The target was the antibiotic biosynthesis monooxygenase of an Actinomycetota bacterium.

Target sequence: MAYFVFVRFKVRPGTINSFLPELEKAAKSTRTEVGCLQYEYAIDAADENAVILFEKYVDLAAFEVHRSMDYLKSFRSAVSELFDGEPLIIRGAQ

Starting nanobody, numbered sequentially along the chain: QVQLQESGGGLVQAGESLRLSCAASGGTSSIISMGWFRQAPGKEREFVASITWDDGTTYAMDFVKGRFTISRDNSKNTLYLQMNSLKPEDTAVYYCAAKVPIPGTTLPVNQLYWGQGTQVTVSS

Backbone model:
């Protein structure tokens, strides 16, 4: 069963250009995972300091593999101080 | 589109080795990555190892690290899994998977093609 994840990051004003390069590094690495079928982000059209991310995995196990990757730990370390509140994360199986 | 055929499974004793092969055909020029998954009786399918098709970068789960080696032969469009020091808990059906873009979309969306699986049974 495909596993879907939606994330909305909110970042502090003035930090979006520090955040996006780190997200792209994580996205490039994530797209190499055989179990990751889609990984796309965009700036929220209604809020220049918010980034929406859509993820699709072949199943829950593939998502759990993704969560364990060292490059995600590196991403969180690089961007944690840029957050304006905790990210919104919504998950569901098809 | 892409068709995958696994081979090389069988019955072996603990400590022995097996080499799995997965031949890809049909539409193979678009393969982004390939990998191995396994499913033991009564368990959910789990990821084992993968390789990015163009640069050969590999990843393997910790439970097989040092024992299993994933490799490829681009000229034959074939994926391999060398399984050494096999343990009874490695008993499973092993599936080959290939990640390929879905054509005609404006977003980069991919899909997996699956082989039929090959049985590996490791007796103590």
């Amino acid at each position: 069963m495909a596993y879907f994840v939606f994330v909305r990051f909110k970042v502090r004003p003035g930090t979006i250009n520090s955040f996006l390069p780190e997200l792209e590094k994580a996205a490039k690495s994530t797209r190499t995972e055989v179990g990751c079928l889609q990984y796309e982000y965009a700036i929220d059209a209604a809020d220049e300091n918010a980034v929406i991310l859509f993820e699709k995995y072949v199943d829950l196990a593939a998502f759990e593999v993704h969560r364990s990757m060292d490059y995600l730990k590196s991403f969180r370390s690089a961007v944690s101080e840029l957050f304006d509140g905790e990210p919104l994360i919504i998950r569901g199986a098809q | 589109q892409v068709q995958l055929q696994e081979s090389g499974g069988g019955l072996v004793q603990a400590g022995e080795s097996l080499r799995l092969s997965c031949a890809a055909s049909g539409g193979t020029s678009s393969i982004i990555s390939m990998g191995w998954f396994r499913q033991a009786p009564g368990k959910e399918r789990e990821f084992v190892a993968s390789i990015t098709w163009d640069d050969g970068t590999t990843y393997a789960m910790d439970f097989v690290k040092g024992r299993f080696t994933i490799s490829r032969d681009n000229s034959k469009n074939t994926l391999y899994l060398q399984m050494n020091s096999l343990k009874p808990e490695d008993t499973a059906v092993y599936y080959c998977a290939a990640k390929v873009p879905i054509p005609g979309t404006t977003l980069p969306v991919n899909q997996l093609y699956w082989g039929q699986g090959t049985q590996v049974t490791v007796s103590s």

No experiment stands behind the structures or binding outcomes described here; all are computed predictions.

The first candidate, L107G, was predicted to be a non-event for binding. Neither leucine nor glycine at this CDR3 position held a steady contact with the target, so removing the side chain apparently cost little. The starting design remained the incumbent.

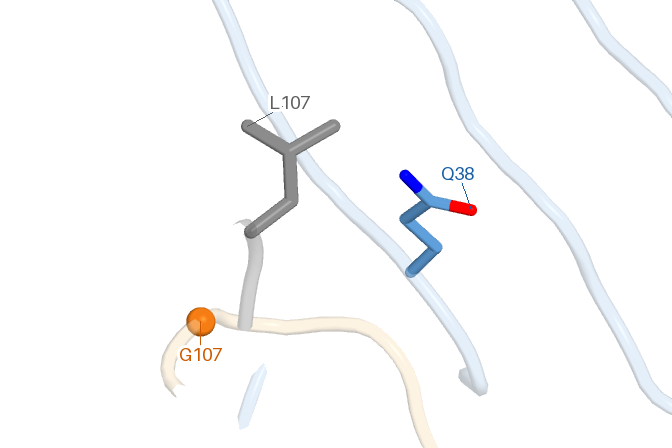
L107G near target Q38, with the old side chain in gray, the new residue in orange and the target in blue. The close-ups each come from a single predicted structure, whose polar contacts are dashed; the description keeps to bonds found in a majority of the models.

For M34I/Q111F, the predicted binding verdict was unfavorable. Binder M34 in CDR1 had only grazed target V34, as binder Q111 in CDR3 had target L37, yet the variant could not be placed confidently on the target. Such marginal contacts did not explain the loss, and neither mutation could be blamed alone.

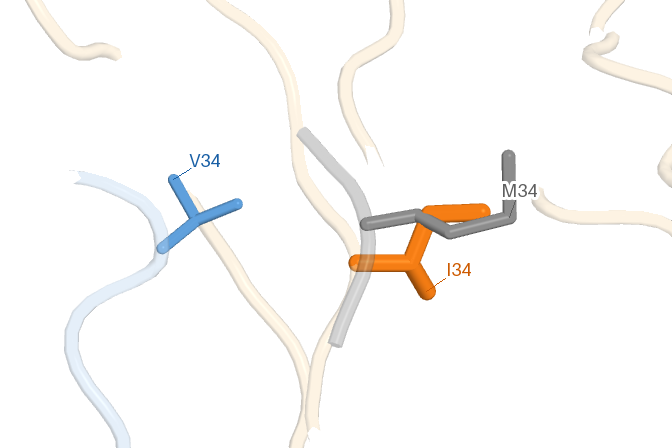
Binder mutation M34I beside target V34.

A97V left the modelled stability of the complex about unchanged. At the base of CDR3, valine packed against target V34, which alanine had scarcely reached. The added hydrophobic contact brought no evident benefit, and the mutation was not retained.

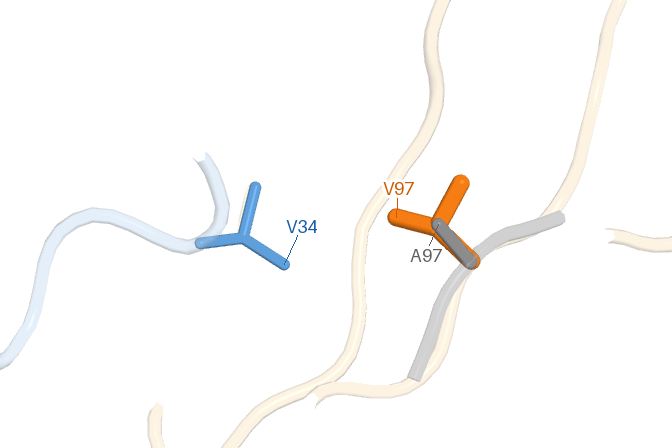
A97V beside target V34.

S33A/Q111E amounted to no real change in predicted binding. In CDR1, serine had brushed target T32 and V34, whereas alanine rested against V34. Glutamate at binder position 111 stayed as peripheral to target L37 as glutamine had been, suggesting that a negative charge was tolerable there. The incumbent stood.

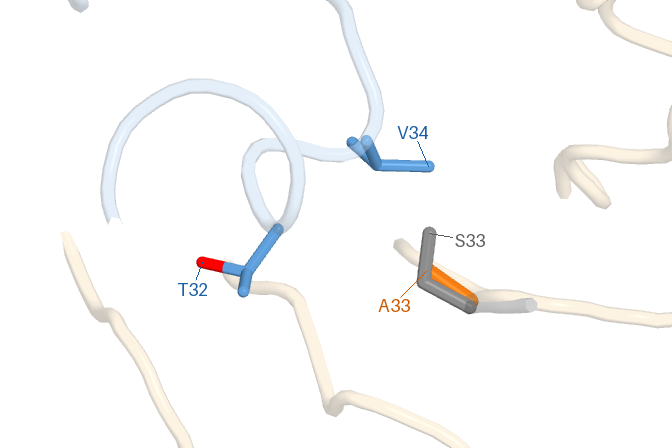
S33A with target T32 and V34.

For L112R, the computed verdict on binding was unfavorable. This CDR3 leucine had lain against a hydrophobic patch formed by target V34, L37 and V58, and with arginine no reliable binding mode emerged. A long, charged side chain was probably a poor match for that nonpolar surface.

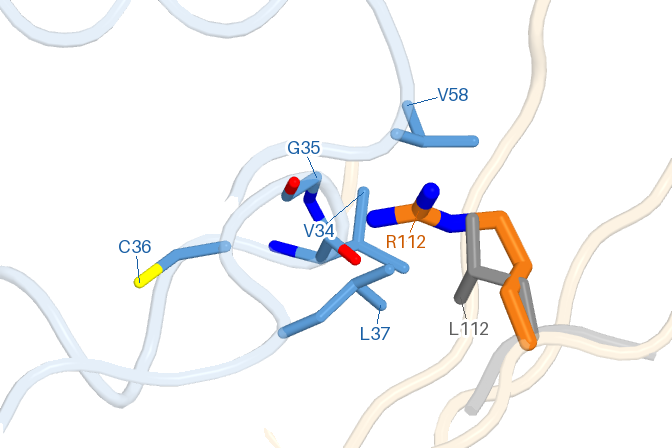
L112R laid onto the incumbent's pose, with target V34, G35, C36, L37 and V58.

G35A/K99R destabilized the predicted complex. Binder K99 in CDR3 had hydrogen-bonded to the backbone of target R31, E33 and C36 while packing against V34, which binder G35 in CDR1 lightly touched. The variant's placement was uncertain. Both mutations added bulk near the same target loop, and either may have crowded it.

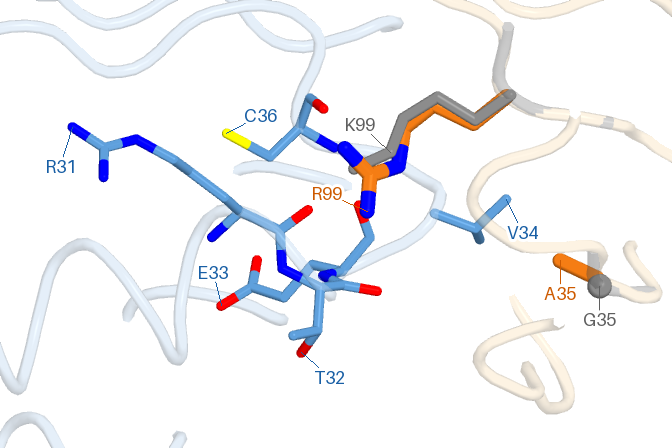
G35A/K99R laid onto the incumbent's pose, with target R31, T32, E33, V34 and C36.

Y59V registered as a loss for predicted binding. The CDR2 tyrosine had covered target V65 and M69, whereas the valine variant had no well-defined pose. Although hydrophobic, valine probably lacked the reach and broad face of the aromatic ring.

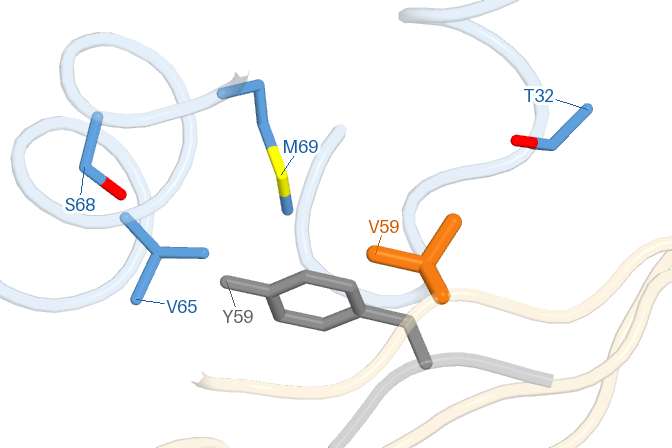
Y59V with target T32, V65, S68 and M69.

On S33M/M34I, the predicted verdict was negative. Both CDR1 residues had been at the fringe of target V34, with binder S33 also near target T32, and the variant could not be positioned reliably. M34I had now appeared in two unfavorable pairs, but without a test of it alone its responsibility remained a suspicion.

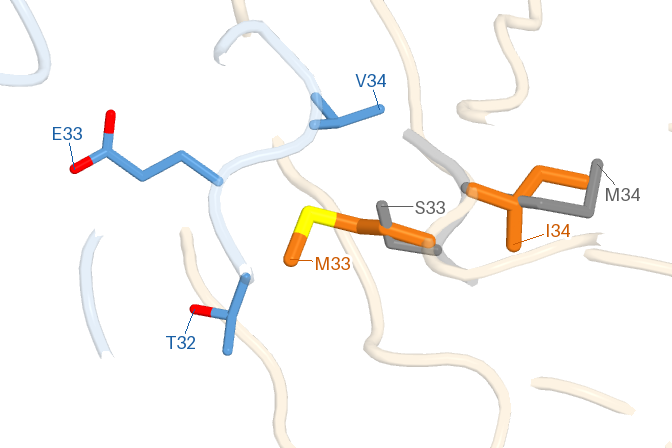
S33M/M34I laid onto the incumbent's pose, with target T32, E33 and V34.

The outcome of S50F/L112N was a less stable modelled complex. Binder S50 in CDR2 had sat against target V34, and binder L112 against V34, L37 and V58; no convincing arrangement replaced these contacts. Crowding by phenylalanine and the arrival of a polar amide on a hydrophobic patch were both plausible causes.

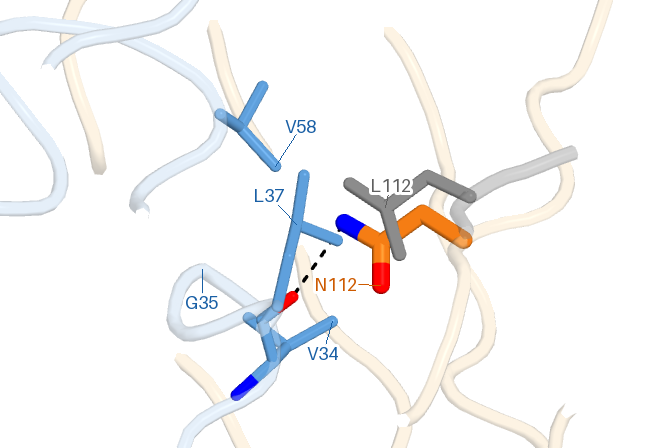
L112N with target V34, G35, L37 and V58.

Y59S was a setback for predicted binding. The tyrosine's packing against target V65 and M69 gave way to an ill-defined pose. Since both a nonpolar and a polar small residue had fared poorly, the size of the ring seemed to matter, and a hydroxyl alone was no substitute.

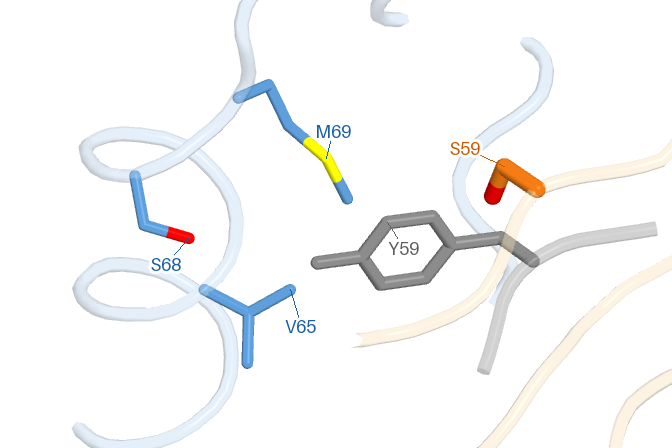
Y59S with target V65, S68 and M69.

For V109M/Q111W, the binding prediction was unfavorable. In CDR3, V109 had leaned on target Q38 and Q111 had skimmed target L37, but the variant found no dependable position. The larger side chains may have disturbed the fit of CDR3 along this target strand, although their effects were not separated.

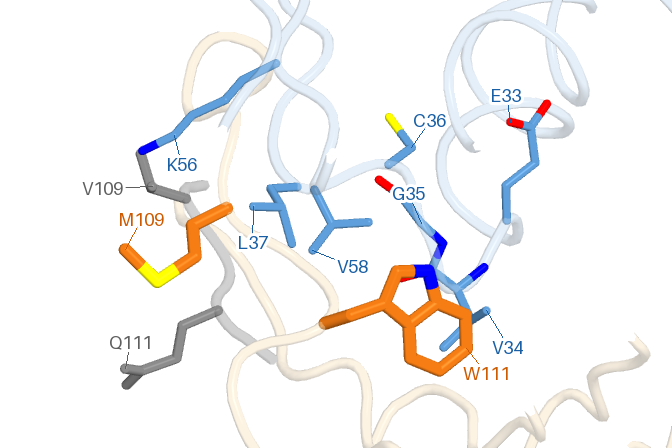
V109M/Q111W laid onto the incumbent's pose, with target E33 to L37, K56 and V58.

S50F on its own destabilized the computed complex. Serine had fitted against target V34, and phenylalanine left the binding geometry unresolved. This mutation was therefore harmful even without L112N, most likely because there was too little room beside V34 for a ring.

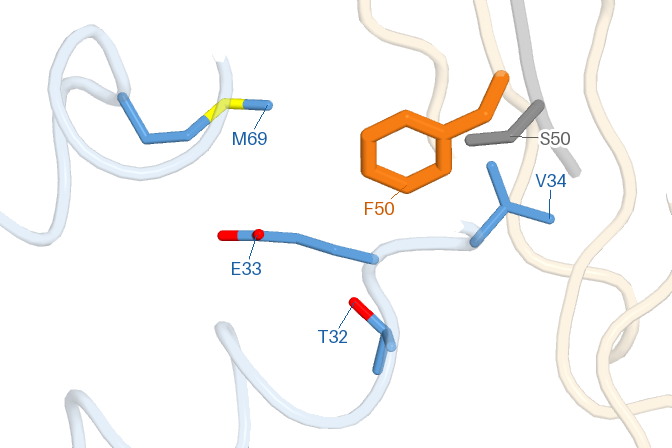
S50F with target T32, E33, V34 and M69.

K99N was a gain for predicted binding and became the incumbent. Lysine had hydrogen-bonded to the backbone of target R31, E33 and C36; asparagine bonded to that of E33, V34 and C36 and preserved the packing against V34. A compact, neutral amide can satisfy backbone groups at a lower desolvation cost than a charged amine, which may explain the gain. That reading also fitted the poor showing of the pair containing the larger, charged K99R.

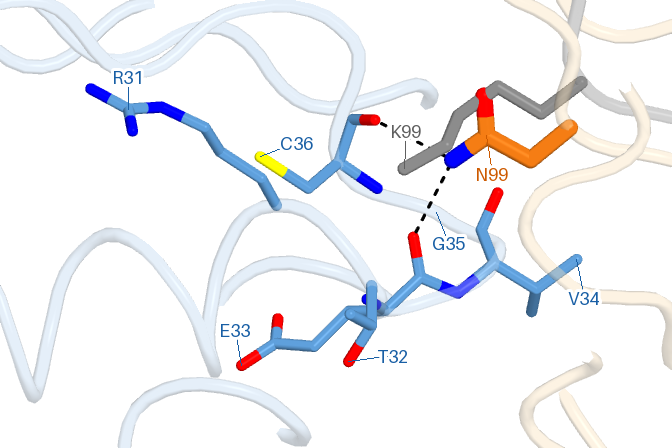
K99N with target R31 through C36.

On this new background, the predicted verdict for S33R/G35L was unfavorable. In the incumbent, binder S33 hydrogen-bonded to the backbone of target T32 and V34 and packed against V34, with binder G35 just in reach. The variant adopted a different pose, in which arginine formed a hydrogen bond with target Q38 and a salt bridge with E40, and both new residues met target F54. The bulky pair had probably displaced the target loop, and the new contacts did not appear to compensate.

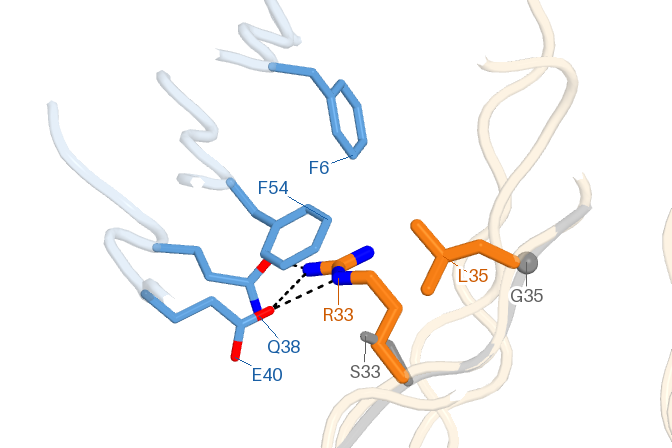
S33R/G35L with target F6, Q38, E40 and F54, the earlier binder laid onto the new pose.

T52V stabilized the modelled complex and was carried forward with K99N. Threonine at this CDR2 position had made only glancing contact with target T32, whereas valine packed against it. Exchanging a hydroxyl for a methyl preserved the branched shape and presumably offered a better partner for the methyl group of the target threonine.

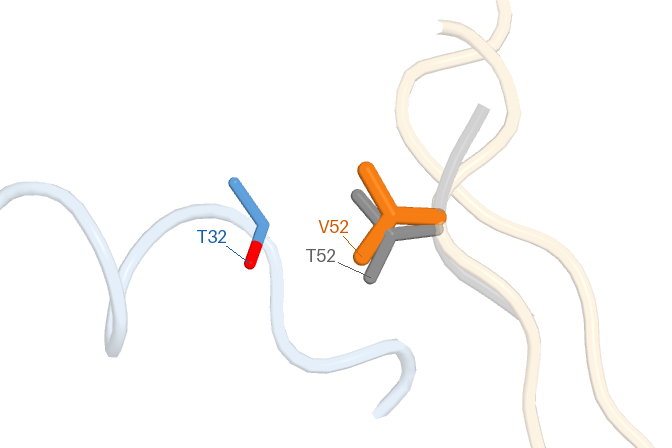
T52V beside target T32.

A97L/V109T made little difference to predicted binding and was not kept. Leucine turned a faint contact with target V34 into packing, while threonine gave up the packing on target Q38 and only brushed it and L37. Elsewhere, binder L112 gained contact with target L37, but framework F37 and M61 lost theirs with target V34 and V65, respectively. Gains and losses appeared to cancel.

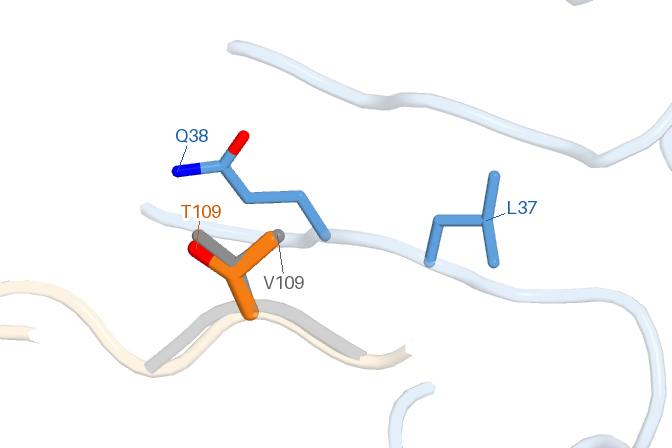
V109T with target L37 and Q38.

For P108F/L112F, the computed binding verdict was adverse. Binder P108 in CDR3 had rested on target E40; phenylalanine instead packed against target R31 and made a main-chain hydrogen bond with the backbone of Y39. Binder F112 reached target L37 as well as V58, the leucine's partner in this incumbent, and binder N110 gained a hydrogen bond to the backbone of target C36. These added contacts did not account for the decline.

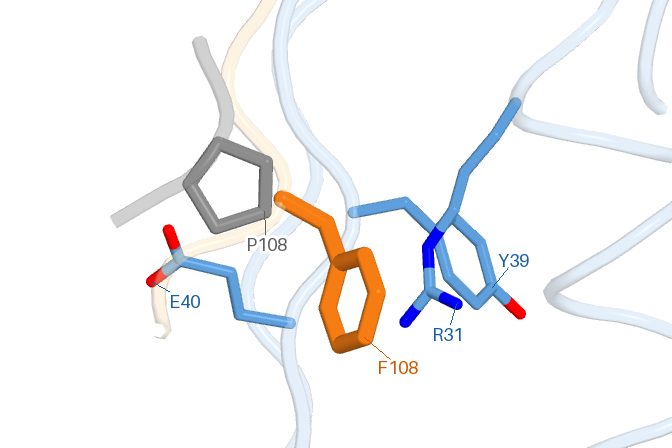
P108F with target R31, Y39 and E40.

T57S left the predicted complex about as stable as before. Neither residue at this CDR2 position engaged the target consistently. Framework M61 lost its contact with target V65 at no evident cost, and the incumbent was retained.

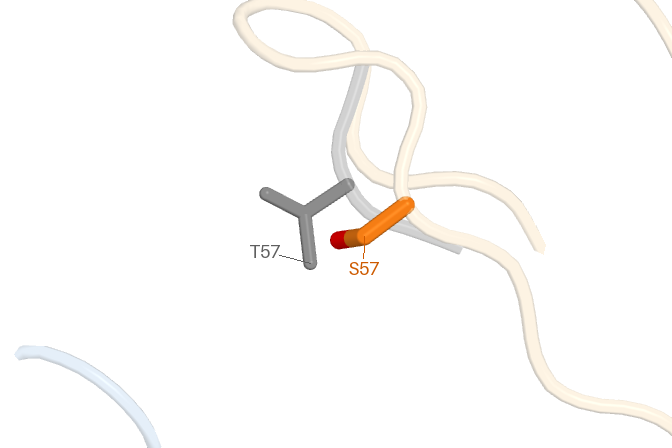
T57S, with no target residue close enough to be drawn.

P108H/N110R represented a gain for predicted binding and was adopted. Histidine kept the proline's packing on target E40, hydrogen-bonded to it through both backbone and side chain, and also lay against target R31. Arginine preserved the asparagine's main-chain hydrogen bond and packing with target L37 while adding a bond to the backbone of R31. The new polar interactions plausibly outweighed the loss of packing by binder I32 on target T32 and binder M61 on target V65, and of the bond from binder S33 to the target V34 backbone. Neither mutation was tested alone, so the credit belonged to the pair.

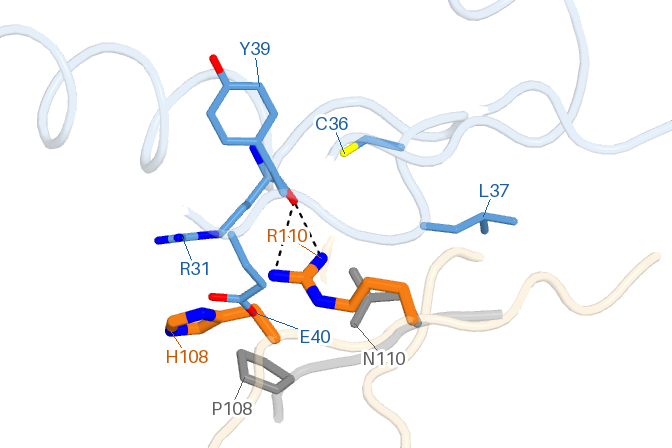
P108H/N110R with target R31, C36, L37, Y39 and E40.

The best design overall thus carried T52V/K99N/P108H/N110R. It was predicted to bind far better than the starting nanobody, and its interface was modelled with confidence.

Final sequence: QVQLQESGGGLVQAGESLRLSCAASGGTSSIISMGWFRQAPGKEREFVASIVWDDGTTYAMDFVKGRFTISRDNSKNTLYLQMNSLKPEDTAVYYCAANVPIPGTTLHVRQLYWGQGTQVTVSS

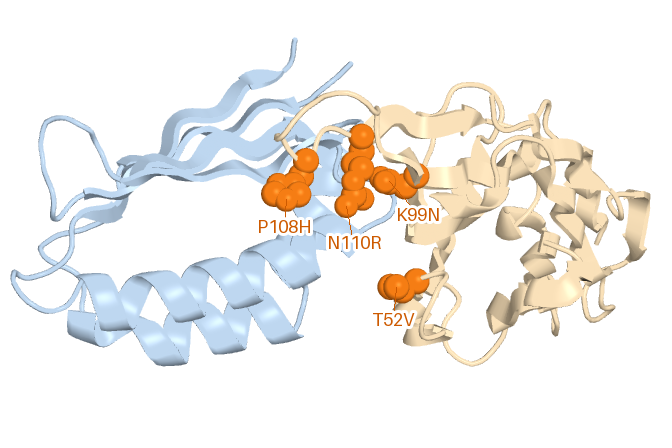
The final complex, with the target in pale blue, the binder in pale orange and the side chains that differ from the start as orange spheres.

Taken together, the predictions favored a binder that enclosed target V34 and hydrogen-bonded to the backbone around it. Binder F37, F47 and L112 supplied the hydrophobic surroundings, S33 and S50 provided small side chains, and asparagine at 99 served better than lysine as the backbone's partner. Around this center, the preferred residues were valine at 52 against target T32, tyrosine at 59 against target M69 and leucine at 112 against target V58, while framework R45 formed a salt bridge with target D59 that no candidate tested. Along the target strand from L37 to E40, the models favored the hydrogen-bonding pair H108 and R110 on either side of a compact V109.

The same predictions argued against a bulky ring at binder position 50, a small residue at 59 and arginine at 112. Less conclusively, because the mutations came in pairs, they also disfavored isoleucine at 34, larger residues at 33 and 35, and aromatic residues at 111. Additional contacts alone did not ensure better predicted binding; the gains came with close-fitting side chains and well-placed hydrogen bonds at the existing site.